Mutating a nanobody against ribose 5-phosphate isomerase B

Our target was bacterial ribose 5-phosphate isomerase B: MTPSRIVFATDHAGYPLKETLKQYLQDKGVDIVDTGAFSEDVVDYPEIMRKGAAAVLEYGCLGIFLGGSGNGEAIAANKVSGIRAAVVWSEETAKLARAHNDANVMCLGGRLIDPDMAKKCSDVFLSTAFEGGRHEKRVKDLE

The starting binder was a nanobody of 113 residues: EVQLVESGGGVVQPGGSLRLSCVASRIDVSGNPMAWYRQTPGNQRDWLATIQDDGRKYYADSVKGRFTVSRDNAKNTVYLQMNSLRPEDTALYYCRDLKRDYWGQGTLVTVSS

Folding the sequences together gives this model.
């Protein structure tokens, strides 16, 4: 059985939620690759997002990136070729990020999303497969 | 024990090409995400390319467009095709089984005129 692996990356605003989700997923047996930040001290988020994006590509696994709203993290991550980052705020947006768009990074707003909803989104994101089929050409065209 | 054995390294002129092989035993490369790395003396290993269990391929920016990872399931082998080689590509090249974190012993590539 292949263990699940997830990459975390966050700026200072997303740090508390990252630690909450990290513990939550560790308790479920998920292997965590944490690329920072490691405190609430103000940080240069584009470099942290590039590190997180590189780890997603390196390990070929999913990532959860966090910020205040998640928008800057998604924009920064999407500058890295091979990354498909989507901002998620509900179980359905988490599902469709995966199912229809083959997102490999889910971006969360640590100031906006409720921690219980973030846990639900994480569960859905990690458990939803890309449907392929008619979606595959559109996803490929983004490359 | 899982073994990964790299081969295909050697000396090549700038602009040249090499194809590295990584033969696996006691794992199926088809069921495992596999990756290539390189290392210069005194530095950390740099990630270069990953091939997923579903066949998707990802590359570090430094090699994108020049290097191609692939796999032959019948031979239980992962390849790294390296084109347009530069002197800065000189390094010891490793393959890695990402699922169980096994590494090969490496194969040396030297790019010099």
């Amino acid at each position: 059985m292949t263990p699940s692996r997830i990459v975390f990356a966050t700026d200072h605003a997303g740090y508390p939620l990252k630690e909450t989700l990290k513990q939550y997923l560790q308790d479920k047996g998920v292997d965590i690759v944490d690329t920072g930040a490691f405190s609430e001290d103000v940080v240069d988020y584009p470099e942290i997002m590039r590190k997180g994006a590189a780890a997603v590509l390196e390990y070929g696994c999913l990532g959860i990136f966090l910020g205040g709203s998640g928008n800057g993290e998604a924009i920064a991550a999407n500058k890295v070729s091979g990354i498909r980052a989507a901002v998620v705020w509900s179980e359905e947006t988490a599902k469709l990020a995966r199912a229809h768009n083959d997102a490999n990074v889910m971006c969360l707003g640590g100031r906006l999303i409720d921690p219980d909803m973030a846990k639900k989104c994480s569960d859905v994101f990690l458990s939803t497969a890309f449907e392929g089929g008619r979606h595959e050409k559109r996803v490929k065209d983004l490359e | 024990e899982v073994q990964l054995v790299e081969s295909g390294g050697g000396v090549v002129q700038p602009g040249g090409s090499l194809r590295l092989s990584c033969v696996a035993s006691r794992i199926d490369v088809s069921g495992n995400p596999m990756a290539w790395y390189r290392q210069t003396p005194g530095n950390q290993r740099d990630w270069l390319a990953t091939i997923q269990d579903d066949g998707r391929k990802y590359y570090a920016d430094s090699v994108k467009g020049r290097f191609t990872v692939s796999r032959d399931n019948a031979k239980n082998t992962v390849y790294l095709q390296m084109n347009s080689l530069r002197p800065e590509d000189t390094a010891l090249y490793y393959c890695r089984d990402l699922k169980r974190d096994y590494w090969g012993q490496g194969t040396l590539v030297t790019v010099s005129s």

All the structures and binding effects here came from computation, not measurement. Numbering runs sequentially along each chain, without an antibody scheme.

The site on the target included helical L57, E58 and Y59 and the adjoining loop residue G60. Around them lay T2, P3 and R5 near the N terminus, and a patch containing G82, R84 and D102. Each step tested a binder mutation against the best design so far, which I'll call the reference.

We began with Y58R in CDR2, where the tyrosine rested against target L57 and G82. The prediction was a large reduction in binding. No reliable bound arrangement emerged, so I can only infer that a flexible, charged chain was a poor substitute for a ring on this uncharged patch.

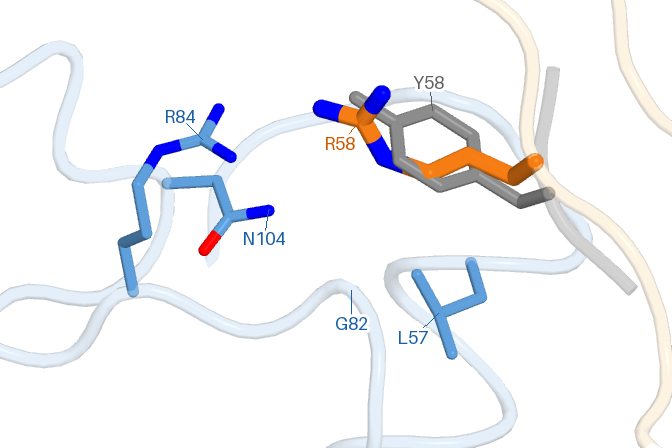
Binder Y58R near target L57, G82, R84 and N104, with the old side chain gray, the new one orange and target residues blue. In every panel, a dashed line is a polar contact in that particular model; the description keeps to bonds found in a majority of the models.

Next came R56G, also in CDR2. The arginine formed a salt bridge with target D102 but sat near the like charge of target R84. The variant showed poorer predicted binding and could not be placed with confidence. Presumably the salt bridge was worth more than any relief from repulsion.

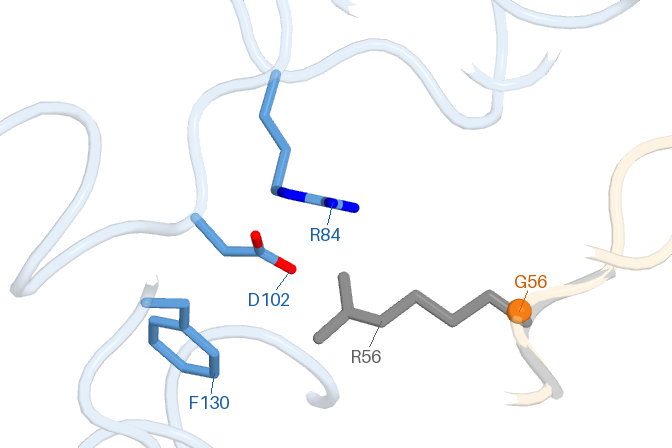
Binder R56G with target R84, D102 and F130.

In CDR3, L98F replaced a leucine that lay against target Y59 and hydrogen-bonded through its backbone to target R5. The binder's modelled hold loosened greatly. There was no trustworthy complex to inspect, but the rigid ring may have been too bulky for the space.

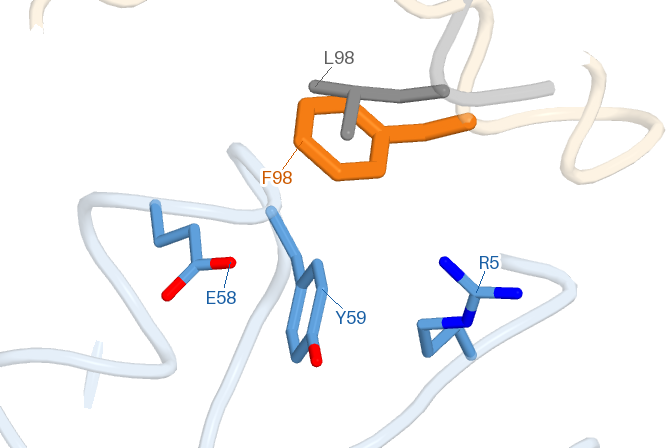
Binder L98F with target R5, E58 and Y59.

L98V changed that same leucine, beside target Y59 and R5, to valine. This variant was expected to bind more tightly and became the reference. Both the packing and the backbone hydrogen bond survived, so the contacts did not explain the gain. Perhaps a shorter, less flexible side chain fitted more easily.

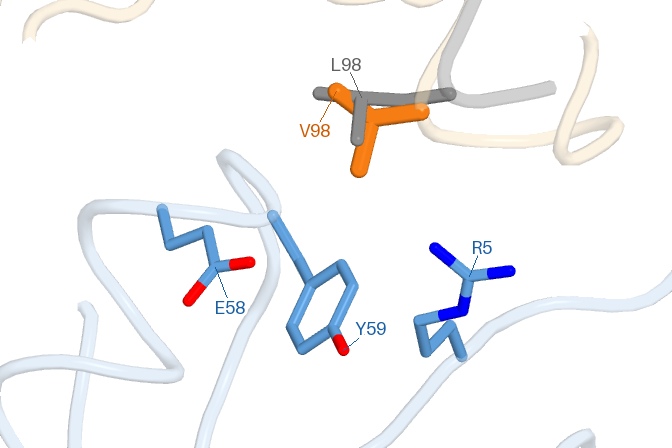
Binder L98V with target R5, E58 and Y59.

K57T altered a CDR2 lysine with no lasting target contact. Predicted binding moved neither up nor down to speak of, and the reference kept its lysine. Threonine made no steady contact either, suggesting that this position contributed little directly.

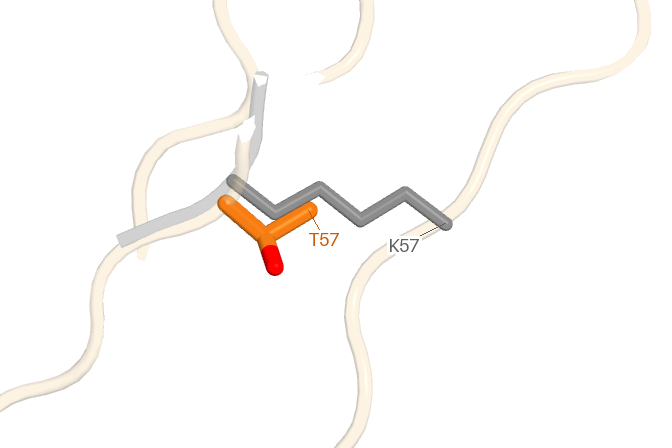
Binder K57T, with no target residue near enough to draw.

We then looked at P33K in CDR1, where the proline only grazed target Y59 and G60. The computed verdict was much weaker binding, with no dependable placement on the target. A long, charged side chain may have crowded the interface, or the loop may have needed proline's rigidity.

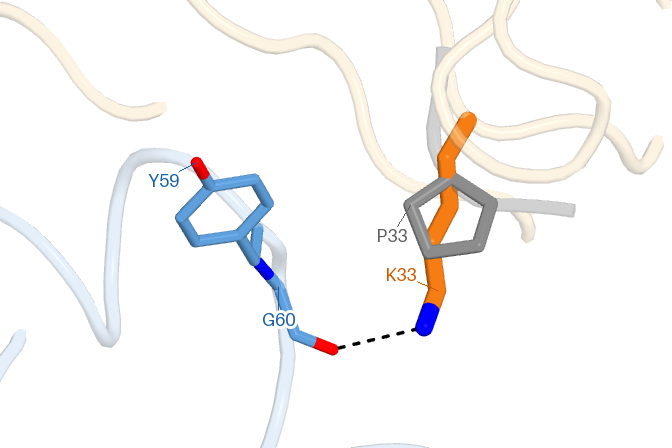
Binder P33K with target Y59 and G60.

K99Y replaced a CDR3 lysine that leaned on target T2. The variant showed essentially unchanged predicted binding and was not kept. Tyrosine reached target P3 as well as T2, but the extra packing apparently brought no net benefit.

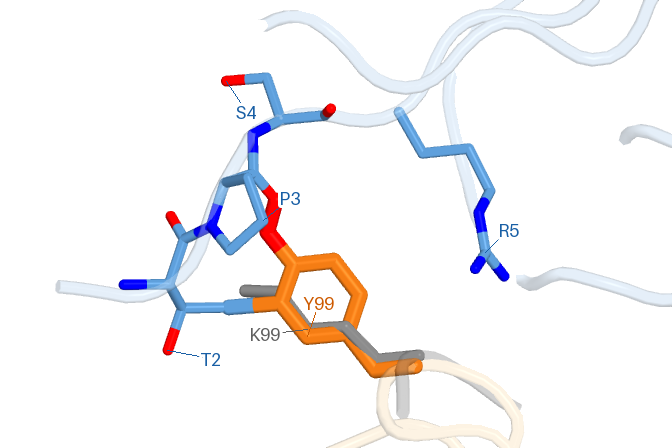
Binder K99Y with target T2, P3, S4 and R5.

K99Q put glutamine in place of that lysine beside target T2. The modelled hold tightened, and the reference became L98V+K99Q. Glutamine kept the T2 contact and added a hydrogen bond to the backbone of target P3. An amide pairing with the backbone seemed to suit this loop better than a ring lying against it.

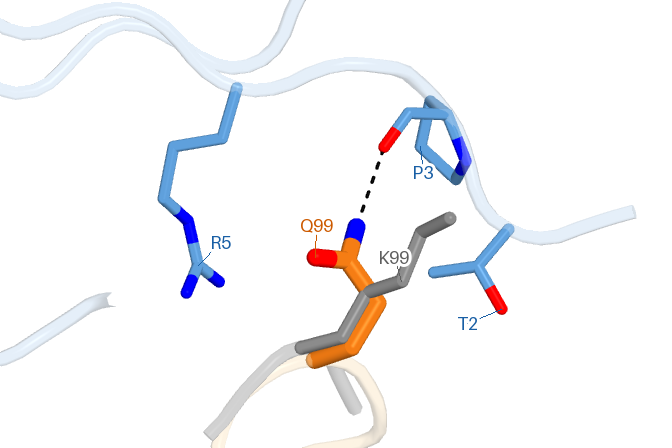
Binder K99Q with target T2, P3 and R5.

R96Y changed a CDR3 arginine that formed a salt bridge with target E58. The variant was expected to bind far less tightly than the reference, and its position on the target was uncertain. Neutral tyrosine could not balance the glutamate's charge, which probably mattered with binder Y37 and W47 also pressed against that residue.

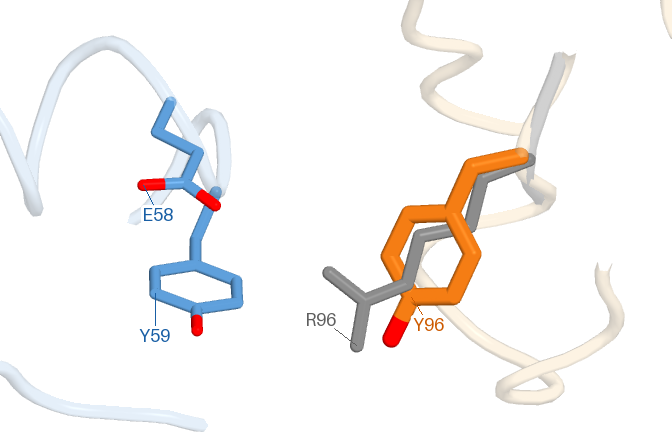
Binder R96Y, overlaid on the earlier design's pose, with target E58 and Y59.

Back in CDR2, Q52S shortened a glutamine that touched target G60 and hydrogen-bonded to its backbone. The predicted direction for binding was upward, giving the reference Q52S+L98V+K99Q. Serine still touched G60, without the hydrogen bond, while binder Y58 traded its contact with target G82 for one with G60. The smaller residue may have let the surfaces settle together, although the contacts alone gave no clear reason.

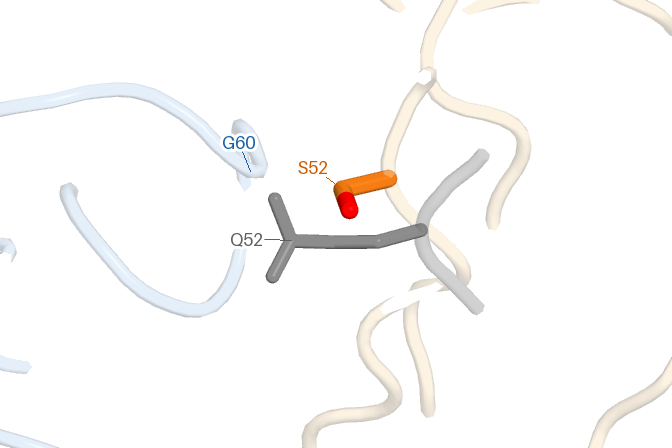
Binder Q52S with target G60.

We turned to D54G, at a CDR2 aspartate with no stable target contact. The prediction was enhanced binding, and the mutation joined the reference. Glycine made no steady contact itself, but binder R56 gained a salt bridge with target E136, and binder Y58 returned from target G60 to G82. The effect was plausibly indirect: glycine may have freed the loop to adjust, or removing a nearby negative charge may have left R56 more available.

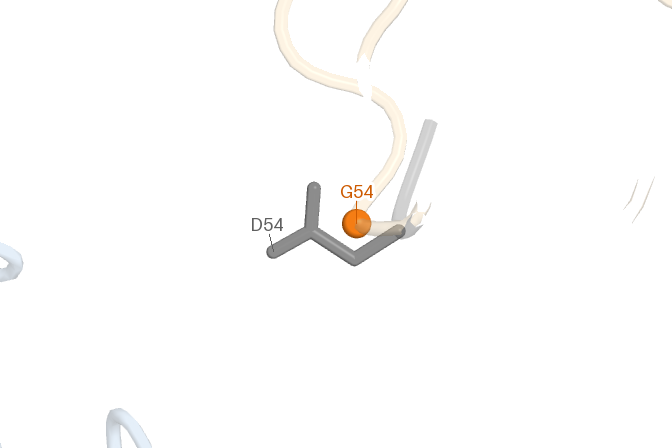
Binder D54G, with no target residue close enough to show.

T50S removed a methyl group from a CDR2 threonine that nestled against target E58 and hydrogen-bonded to the backbones of target L57 and E58. The computed hold loosened, so threonine stayed. Serine preserved the hydrogen bonds but lost the packing. Elsewhere, binder P33 lost target Y59, binder S52 picked up contact with target G60, and binder Q99 exchanged its contacts with target T2 and P3 for a hydrogen bond to S4. The methyl group likely helped seat the wider interface.

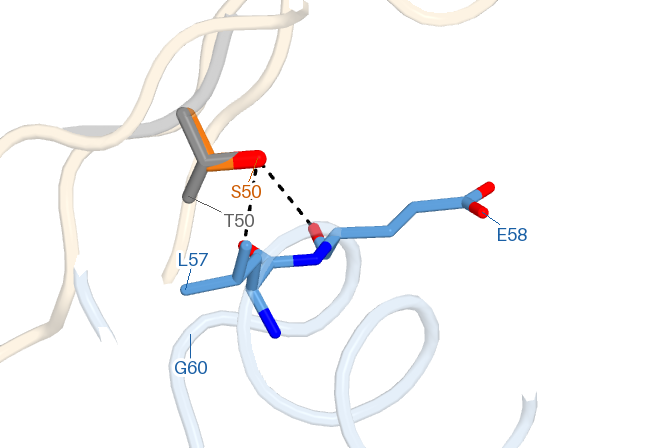
Binder T50S with target L57, E58 and G60.

Y58I revisited the binder tyrosine lying against target L57 and G82. This variant was expected to bind much less tightly than the reference, and no convincing complex emerged. Taken with the arginine result, that suggested a need for the flat ring, which hydrophobicity alone could not meet.

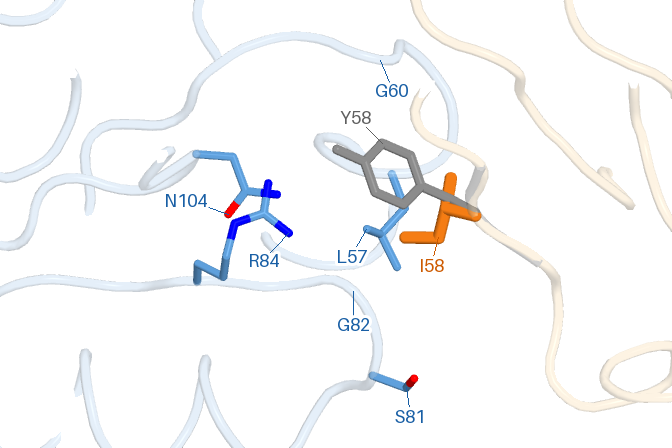
Binder Y58I, overlaid on the earlier design's pose, with target L57, G60, S81, G82, R84 and N104.

N32V changed a CDR1 asparagine that had no persistent contact with the target. Predicted binding stayed about level, and the reference stood. Valine found no steady partner either, so the change in polarity probably had little to act on.

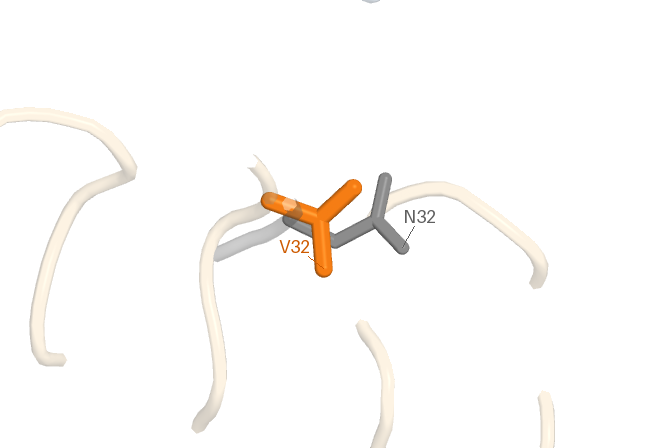
Binder N32V, with no target residue within drawing range.

We also looked at Y58H, placing a smaller ring where tyrosine met target L57 and G82. The prediction was reduced binding, and tyrosine remained. Histidine kept the L57 contact but lost G82. The penalty was milder than with arginine or isoleucine, consistent with a small aromatic ring doing part of tyrosine's job.

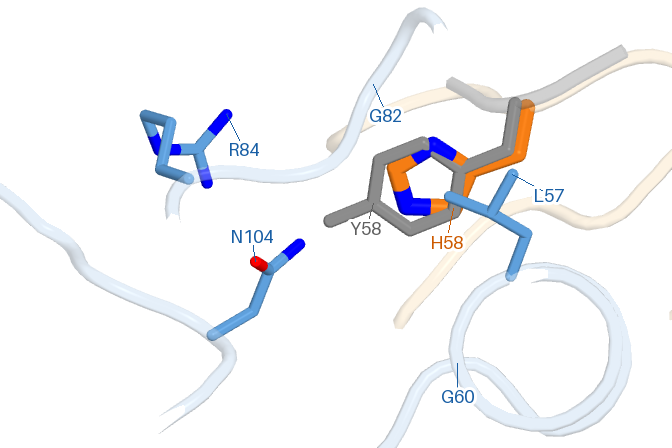
Binder Y58H with target L57, G60, G82, R84 and N104.

P33F replaced the CDR1 proline, which by now sat against target Y59 and G60. The variant showed far poorer predicted binding, and its bound arrangement was unresolved. As with lysine here, excess bulk or the loss of proline's backbone constraint could have been responsible.

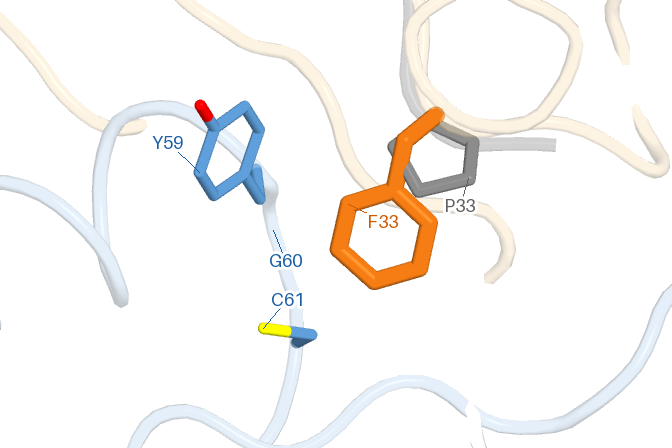
Binder P33F, overlaid on the earlier design's pose, with target Y59, G60 and C61.

The best design overall was Q52S+D54G+L98V+K99Q, predicted to bind far better than the starting nanobody, with a confidently modelled interface. Its sequence was: EVQLVESGGGVVQPGGSLRLSCVASRIDVSGNPMAWYRQTPGNQRDWLATISDGGRKYYADSVKGRFTVSRDNAKNTVYLQMNSLRPEDTALYYCRDVQRDYWGQGTLVTVSS

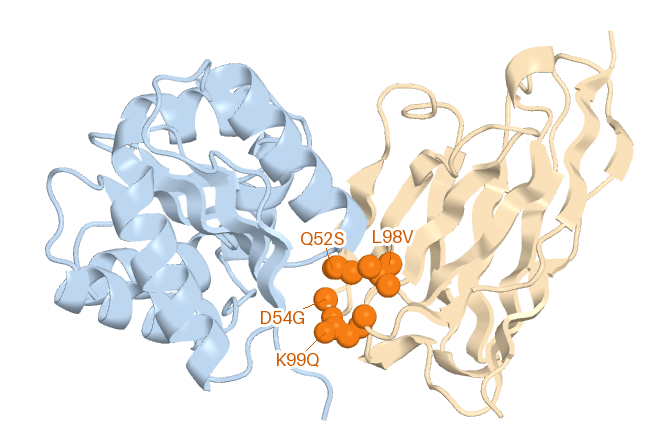
The whole final complex, with the target pale blue, the binder pale orange and side chains that differ from the start as orange spheres.

So what did this target want from a binder? The predictions favored surrounding target E58 with a positive charge from R96, a hydrogen bond from Y37, and packing from Y37, W47 and T50, with that threonine also bonding to the target's backbone. They favored tyrosine at binder position 58, spanning target L57 and G82, and arginine at 56, pairing with target D102 and E136. Binder Y37 and W47 were never varied, nor was K64, which hydrogen-bonded to target S81, so their roles rested on modelled contacts alone.

Around that core, the predictions favored compact binder residues, namely proline at 33, serine at 52, glycine at 54 and valine at 98, with glutamine at 99 to meet the backbone of target P3. The substitutions tried at binder 32 and 57 made little difference. What they argued against was adding bulk at 33 or 98, trimming the threonine at 50, giving up the arginine at 56 or 96, and replacing the tyrosine at 58.